The target was the alkaline phosphatase synthesis response regulator PhoP, an OmpR-family protein of a bacterial two-component system. The site comprised a helical surface rich in basic residues and an adjoining loop of aromatic residues and glycines. Every structure here was modelled, and each effect on binding is a prediction, not a measurement.

Target sequence: MFNILILAEENDKTRELKNRLSREGYVCTLTPPGNEPEKIAAQQAPRLVVLDVGPDGEIPTLDTSSDGKGPMIIAVAFRPRMQELATRDDITDFVLKPFDVDELLTRIRRLAARAKATPPSDIITAGDLIIDTARCEVSLGGSPVELTFREYELLKFLASNRGRVFSREVLLNKVWGYEYFGGDRTVDVHVRRLRSKIEESGQIYVETVRNIGYRFKRVI

Starting minibinder, 88 residues: SRERERRLRRLREKAIEAGRAFEELMEVISSEDLEELDELLWLVGLAYKQAGEARSEREFEEYVAEFERLYDRFMEKAREVRRKLAAQ

Structure prediction before any mutation:
Amino acid sequence: MFNILILAEENDKTRELKNRLSREGYVCTLTPPGNEPEKIAAQQAPRLVVLDVGPDGEIPTLDTSSDGKGPMIIAVAFRPRMQELATRDDITDFVLKPFDVDELLTRIRRLAARAKATPPSDIITAGDLIIDTARCEVSLGGSPVELTFREYELLKFLASNRGRVFSREVLLNKVWGYEYFGGDRTVDVHVRRLRSKIEESGQIYVETVRNIGYRFKRVI
Amino acid sequence: SRERERRLRRLREKAIEAGRAFEELMEVISSEDLEELDELLWLVGLAYKQAGEARSEREFEEYVAEFERLYDRFMEKAREVRRKLAAQ
């Protein structure tokens, strides 16, 4: 479900924008920004925010995601604010006031299409563990975890097939690929090293299934 | 060809030798040394596979040469690691 938050005062144009987005099947909320727009965005966790930027004042930071990804943001602003917007890496696009509803809809559709081209399965979560497969990054409780290439590939494979048991032979073939000559104990060594990096707190993510192999725990 | 098959068998024997050396070391060495040896061994296996799939004599010879360079690098690193362990 693609949620859109319009952080702006309600008027004829913002109502028209909301109504047209809703007819296109988006879940769309129109909300005045108030004093703490970042809290509104955090509560709603939108994929895209239309942000009405005033003629002066601070442009809010709307990082609403626990996985380190903020929403896409289209700023609606007067021309004098453009240099300031250009320096913001968290602003995805902008339109000038007074805005044309058709232009803004077109830009929203383009961003939404781009977001749909990014598979929802780019992020794997399990308890405090987050695996970002698009960036090849792992974090635990918000802190980055440094893995070797093979440790990362092993973790990604197991977590992508959560609850399924894999023998060492299968893991060797799937994670190492090709005719790898290191033997199946290579898997055991890498599981041990992976556990030492992600299970230090005592939370178990990778289970040994005695006499069979390994699996990523289905329920944390 | 029969000559190509004989050469591939010899590469496979070398790769198996490297794999056994890796297995002897992998539980007692540093993470840094393990990662380097694992990567070299993976590249040795890839070069072996590519040689077996080569579609021309030139391509075959290129992958055999690459295999030999990677095998030599692996074995030199393995010897280095063994020297470090013996010095402990």

On the target, the helices presented R150, W176, H190, R193 and K197 among others, while loops supplied T148, Y180 and F181. The binder met this surface with helix 1, helix 2 and the loop between them. Below, residues numbered 146 and above are the target's, and all others are the binder's. Each variant was built on and compared with the parent sequence, the best design at that point.

Upon W42R+E53R, the complex was predicted to form more readily, and this variant became the parent sequence. In helix 2, W42 had rested against R150, W176 and Y180 and hydrogen-bonded to the W176 backbone. R42 kept only the Y180 packing and sat near the like-charged R150, while position 53 made no steady contact. These changes do not explain the gain, which may reflect new contacts elsewhere: the M26 backbone with R193, E27 with V189, and L34 with H190.

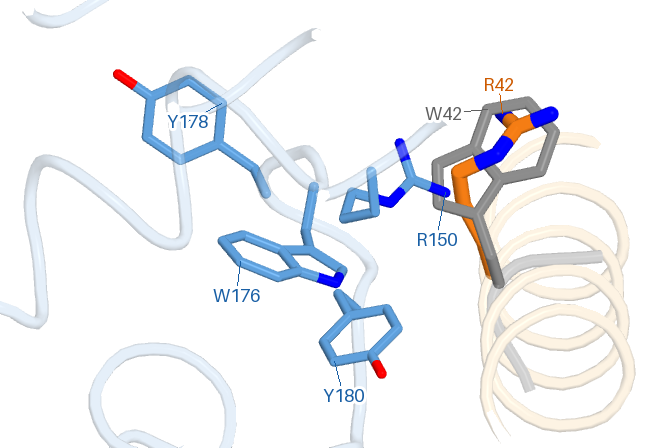
W42R with target R150, W176, Y178 and Y180, showing the old side chain in gray, the new one in orange and target residues in blue. These views use one predicted model apiece and draw its polar contacts as dashes; only those that persist from model to model count as bonds in the text.

When I16V+Y48R was introduced into the parent sequence, predicted binding held roughly steady. Position 16 in helix 1 and position 48 in helix 2 both lay against F181 before and after. A smaller branched side chain and the long stem of arginine apparently covered that ring adequately. Neither mutation was kept.

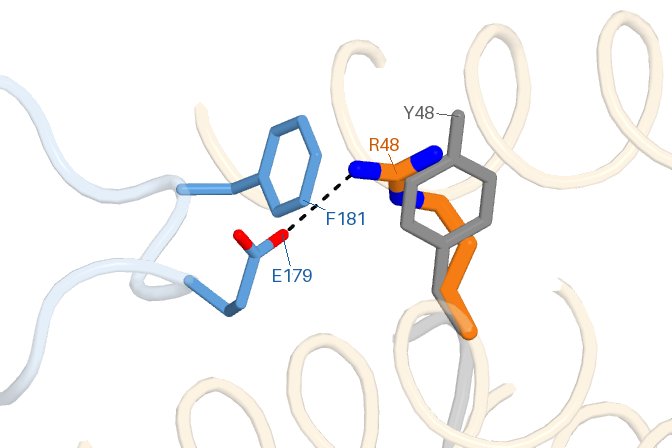
Y48R beside target E179 and F181, with the old binder superimposed on the new pose.

Binding was evaluated for S31D+E35D, which helped in the model, and both helix 2 mutations were carried forward. S31 had only grazed the target, whereas D31 packed against T148 and formed salt bridges with R193 and K197. D35 preserved the T148 contact and the hydrogen bond to the F149 backbone. The new charge pairs probably outweighed having E151 close to D31, although neither mutation was tested alone.

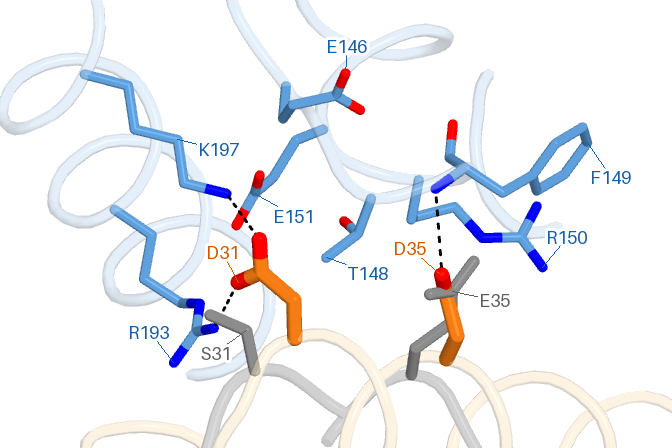
S31D+E35D with target T148, F149, E151, R193 and K197.

For M26N+D35N, the predicted outcome was a loss of affinity. In helix 1, N26 still touched V189 but no longer T186, and nearby E23 and E27 lost their bonds to R185. N35 made the same contacts as D35 without its charge. Either a polar amide beside the nonpolar V189 or the loss of an acid facing a basic surface could have been responsible.

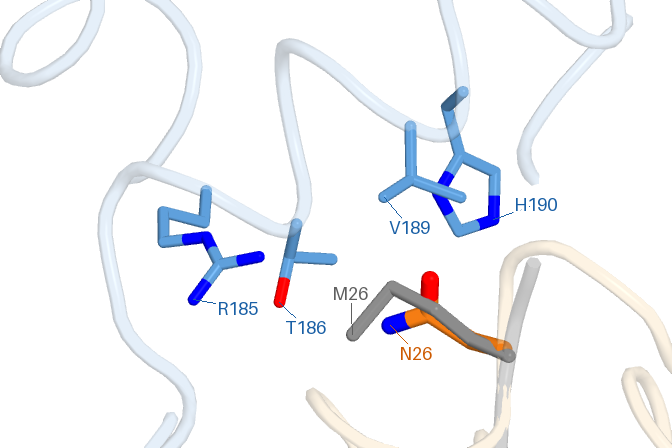
M26N with target R185, T186, V189 and H190.

Upon R12W+D35F, the modelled complex formed much less readily. W12 in helix 1 leaned on F181, as R12 had. F35 packed against F149 but gave up the T148 contact and the hydrogen bond to the F149 backbone. A phenyl ring cannot replace that polar bond, making position 35 the likelier cause, though the tryptophan may have contributed.

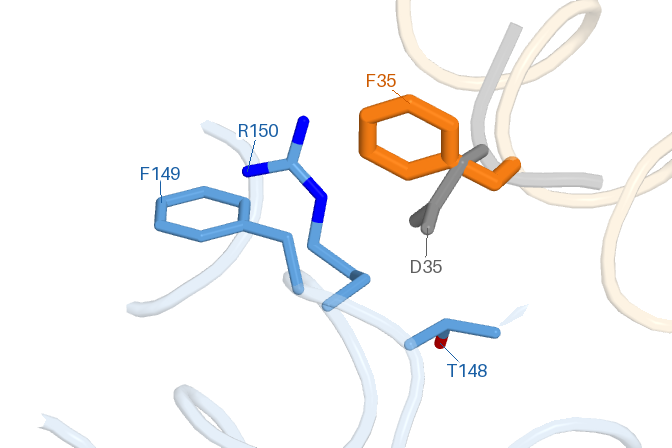
D35F with target T148, F149 and R150.

When D38P+K49L was introduced, predicted binding declined sharply. D38 had formed a salt bridge with R150 and hydrogen bonds to W176 and Y180, whereas P38 merely brushed the two aromatics. L49 touched E179 as the lysine had. Besides removing those polar bonds, proline may have distorted helix 2, since it lacks the backbone NH that a helix uses for hydrogen bonding.

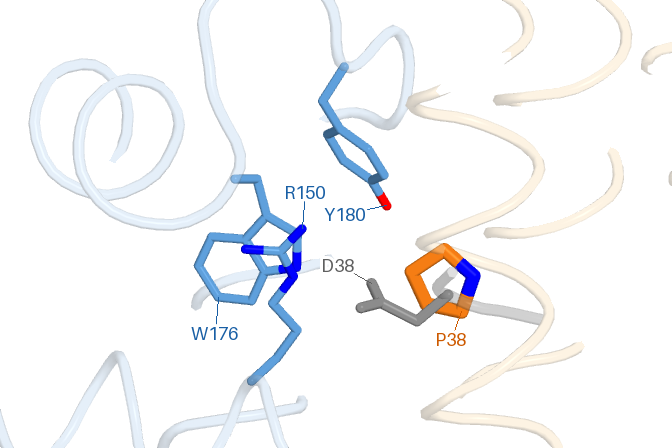
D38P with target R150, W176 and Y180.

Binding was evaluated for D31S+L34Q, which was predicted to hurt it severely. Returning to serine removed the salt bridges with R193 and K197. L34 had nestled against T148, H190 and R193, while Q34 left T148 and hydrogen-bonded to the other two. Those new bonds seemingly could not make up for the lost charge pairs and nonpolar packing.

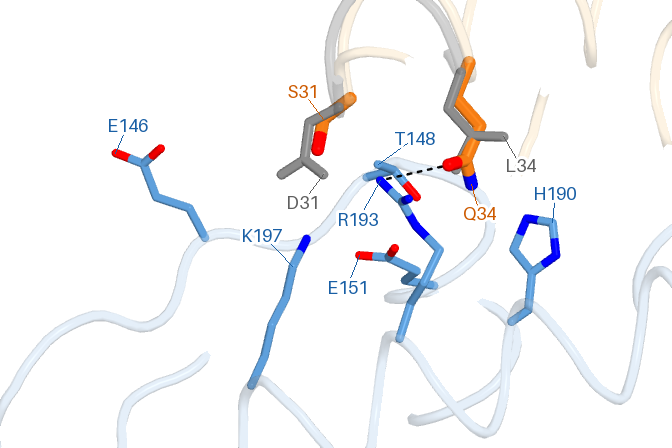
D31S+L34Q with target T148, H190, R193 and K197.

For F22D+E23D, the prediction was a large loss of affinity. In helix 1, D22 replaced a lightly touching ring with a hydrogen bond to Y180, and the shorter D23 lost the bond to the G183 backbone. Meanwhile D38 exchanged its bonds to R150, W176 and Y180 for one to H190. The new carboxylate at position 22 may have competed with D38 for Y180.

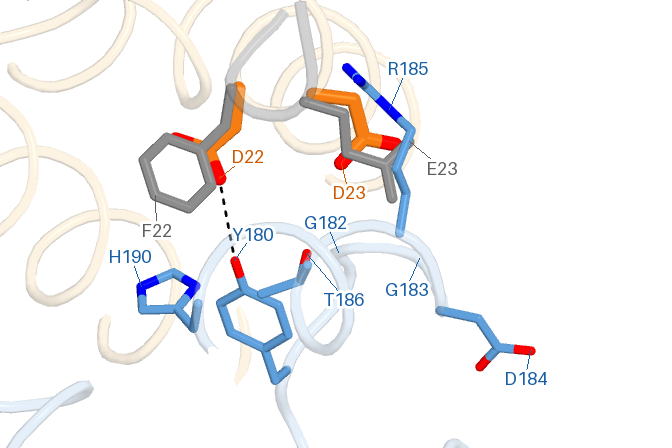
F22D+E23D with target Y180, G183, R185, T186 and H190.

Upon A15F+R42K, the complex was expected to form less readily. F15 in helix 1 touched F181 just as alanine had, so its bulk found no new partner. K42 lost the arginine's packing against Y180, and the hydrogen bond from D38 to Y180 also disappeared. A looser hold on that tyrosine was a plausible cause, perhaps because lysine lacks the flat guanidinium group.

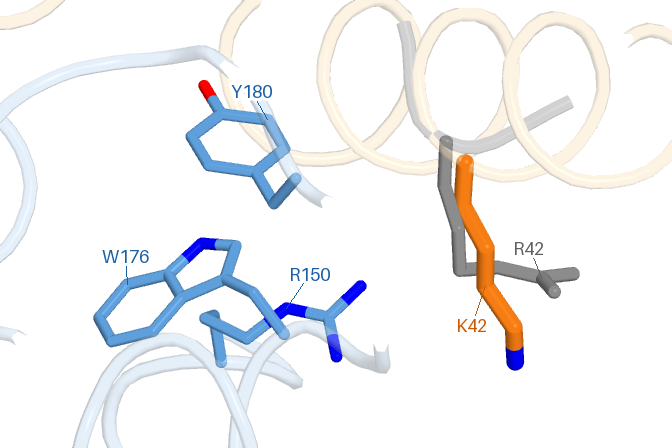
R42K with target R150, W176 and Y180.

When G19E+L34N was introduced, computed binding declined. E19 in helix 1 settled against F181 and G182 and hydrogen-bonded to T186, but I16 lost its contact with F181. N34 kept R193 while losing T148 and H190. The short polar side chain probably filled the leucine's space poorly, and the added contacts at position 19 did not rescue the pair.

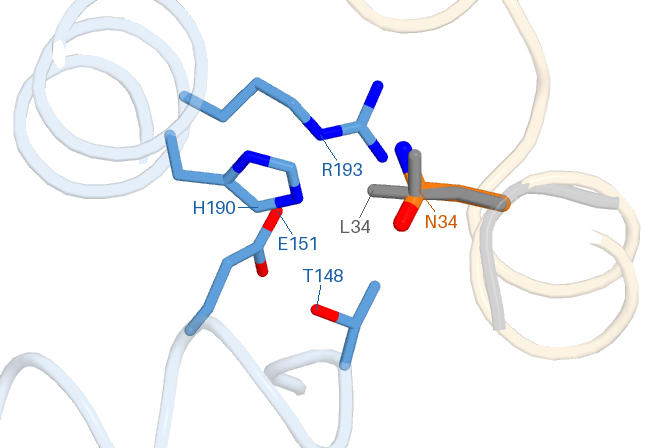
L34N with target T148, E151, H190 and R193.

Binding was evaluated for E23D+L41Q, which hurt it in the model. D23 retained the bonds to G183 and R185, and Q41 in helix 2 still lay against Y180, so the direct contacts explained little. D38, however, lost its hydrogen bonds to W176 and Y180. A polar side chain one helical turn away may have unsettled them.

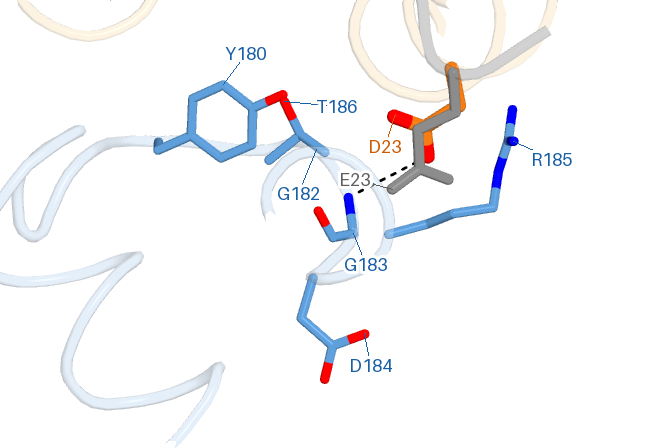
E23D with target Y180, G182, G183 and R185.

For G19W+D35R, a large drop in affinity was predicted. W19 spread over Y180, G182 and T186, but E23 lost its hydrogen bonds to G183 and R185, suggesting that the indole crowded the loop. R35 made no lasting contact, forfeiting T148 and the F149 backbone bond while bringing positive charge toward a basic site.

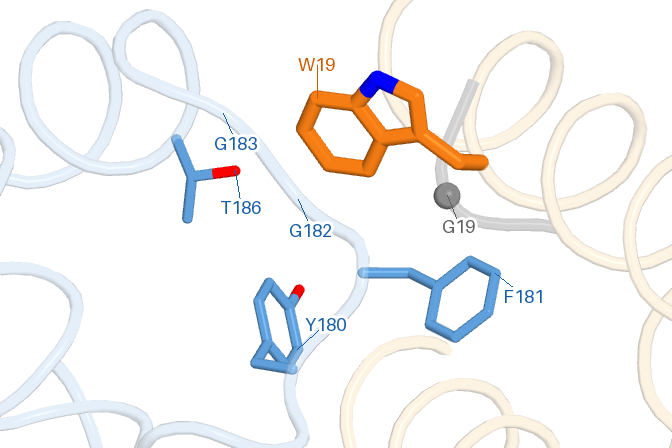
G19W with target Y180, F181, G182 and T186.

Upon L34V+D38S, the modelled complex formed about as readily, and the parent sequence stayed unchanged. V34 only skimmed R193, and S38 kept the Y180 hydrogen bond but not the bonds to R150 or W176. New contacts, including a salt bridge from D35 to R193, may have compensated. The pairing of D38 with R150 thus appeared dispensable in this setting.

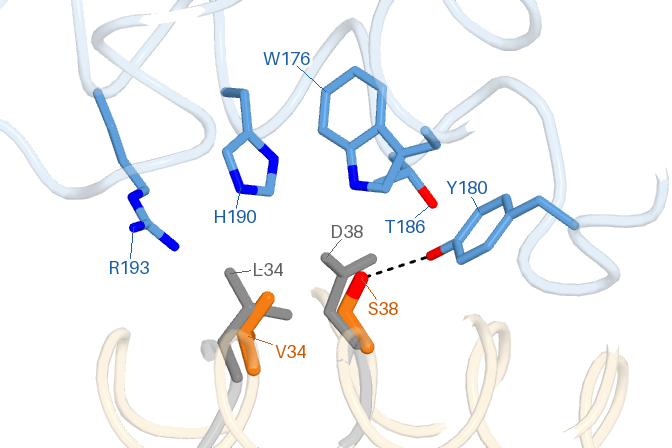
L34V+D38S with target W176, Y180, H190 and R193, the old binder overlaid on the new pose.

When M26A+K49D was introduced, predicted binding improved, and the variant became the parent sequence. A26 gave up packing against T186 and V189 but kept its backbone hydrogen bond to R193, and D49 largely withdrew from E179. F22 now rested on H190, and E23 on G183 and R185. Trimming the methionine may have let helix 1 seat more closely, although its effect was not separated from that of K49D.

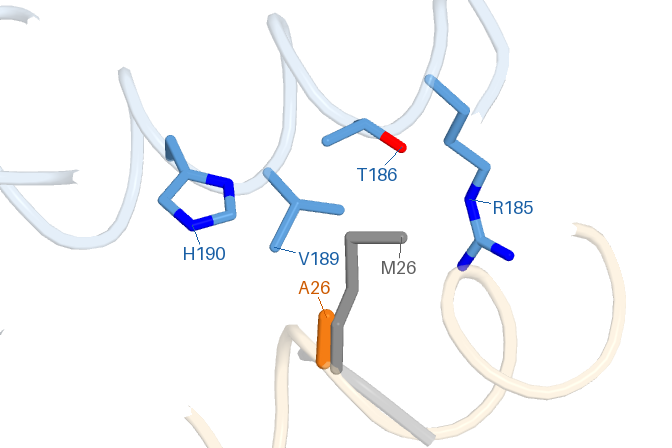
M26A with target R185, T186, V189 and H190.

Binding was evaluated for A15F+L41I, which was computed to weaken it greatly. F15 lay against Y178 instead of F181, and I41 left Y180 for a glancing contact with Y178. E23 also lost its hold on G183. The larger ring, the β-branched isoleucine or both seemed to alter how the aromatic loop met the two helices.

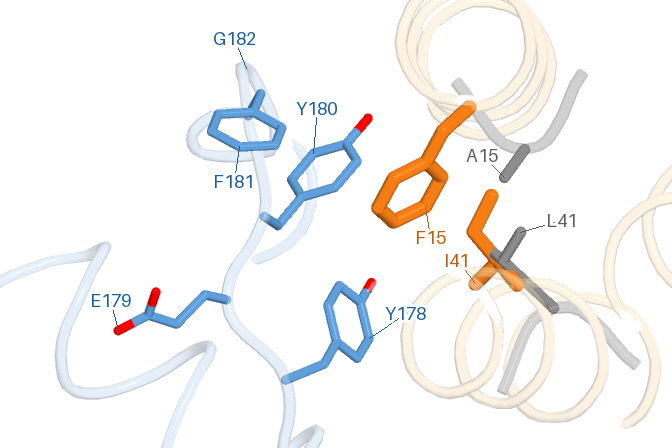
A15F+L41I with target Y178, Y180 and F181.

For E23Q+D35E, the predicted outcome was lower affinity. Q23 hydrogen-bonded to the backbone of G182 instead of G183 and no longer packed against R185. E35 kept the aspartate's contacts, but F22 came off H190 and L34 off T148. Removing one charge and lengthening another side chain may have been enough to shift the fit.

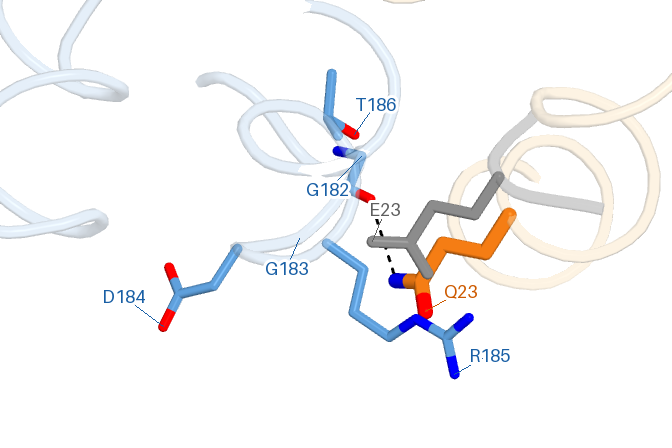
E23Q with target G182, G183 and R185.

Upon D31P+R42G, the complex was predicted to form far less readily. P31 lost the T148 packing and the salt bridges to R193 and K197, and G42 scarcely reached Y180. Both the basic patch and the aromatic loop therefore lost a partner. Proline and glycine can also destabilize helices, which may have added to the cost.

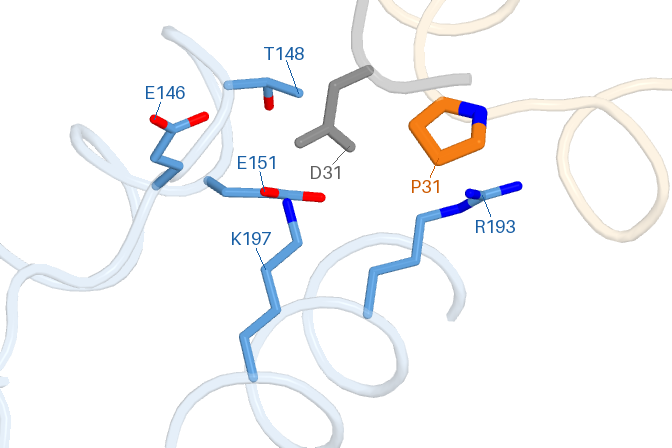
D31P with target T148, E151, R193 and K197.

When I16R+D31Y was introduced, predicted binding fell steeply. R16 remained against F181. Y31 packed against T148 and K197 but, being neutral, could not replace the salt bridges. As in the other variants that removed D31, the missing carboxylate was the likeliest explanation, though each carried a second mutation.

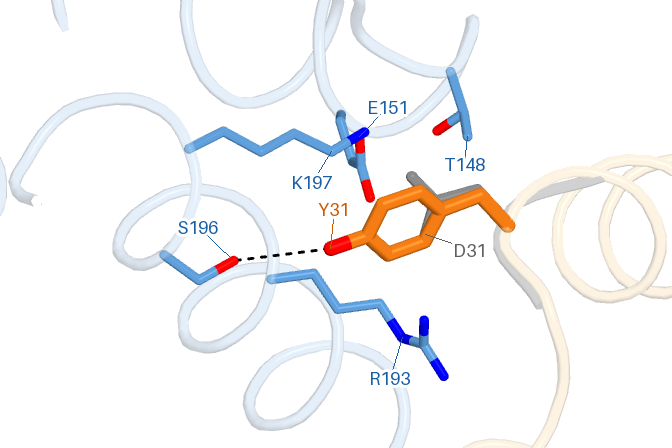
D31Y with target T148, R193, S196 and K197, the old binder superimposed on the new pose.

The best design overall was S31D+E35D+M26A+W42R+K49D+E53R. It was predicted to bind far better than the starting minibinder, and its interface was modelled with confidence.

Final sequence: SRERERRLRRLREKAIEAGRAFEELAEVISDEDLDELDELLRLVGLAYDQAGRARSEREFEEYVAEFERLYDRFMEKAREVRRKLAAQ

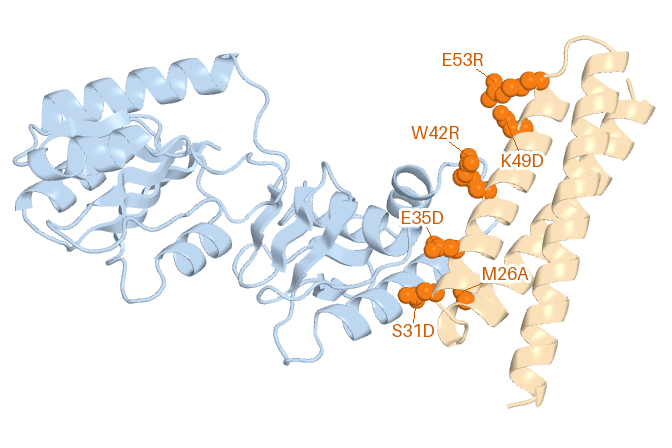
The whole final complex, with the target in pale blue, the binder in pale orange and side chains that differ from the start as orange spheres.

Taken together, the predictions favored an acidic face on binder helix 2: D31 paired with R193 and K197, D35 against T148 and the F149 backbone, and a hydrogen-bonding side chain at position 38 directed at Y180. Aspartate there also engaged R150 and W176, though serine was tolerated alongside V34. Position 34 suited a nonpolar residue, and L41 and R42 covered Y180. On helix 1, the predictions favored E23 at G183 and R185, F22 against H190, and small residues at positions 15, 19 and 26. E27 added a salt bridge to R192, and the backbones of A26, E27 and I29 held R193. Around F181, positions 16 and 48 accepted some variation.

The predictions disfavored variants that removed the acid at position 31, put a bulky or basic residue at 35, enlarged positions 15 or 19, or shortened or neutralized E23. The same held for amides at 26, 34 or 41, and for proline or glycine at the helix 2 contacts tested. Because all mutations came in pairs, these single-position preferences remained inferences.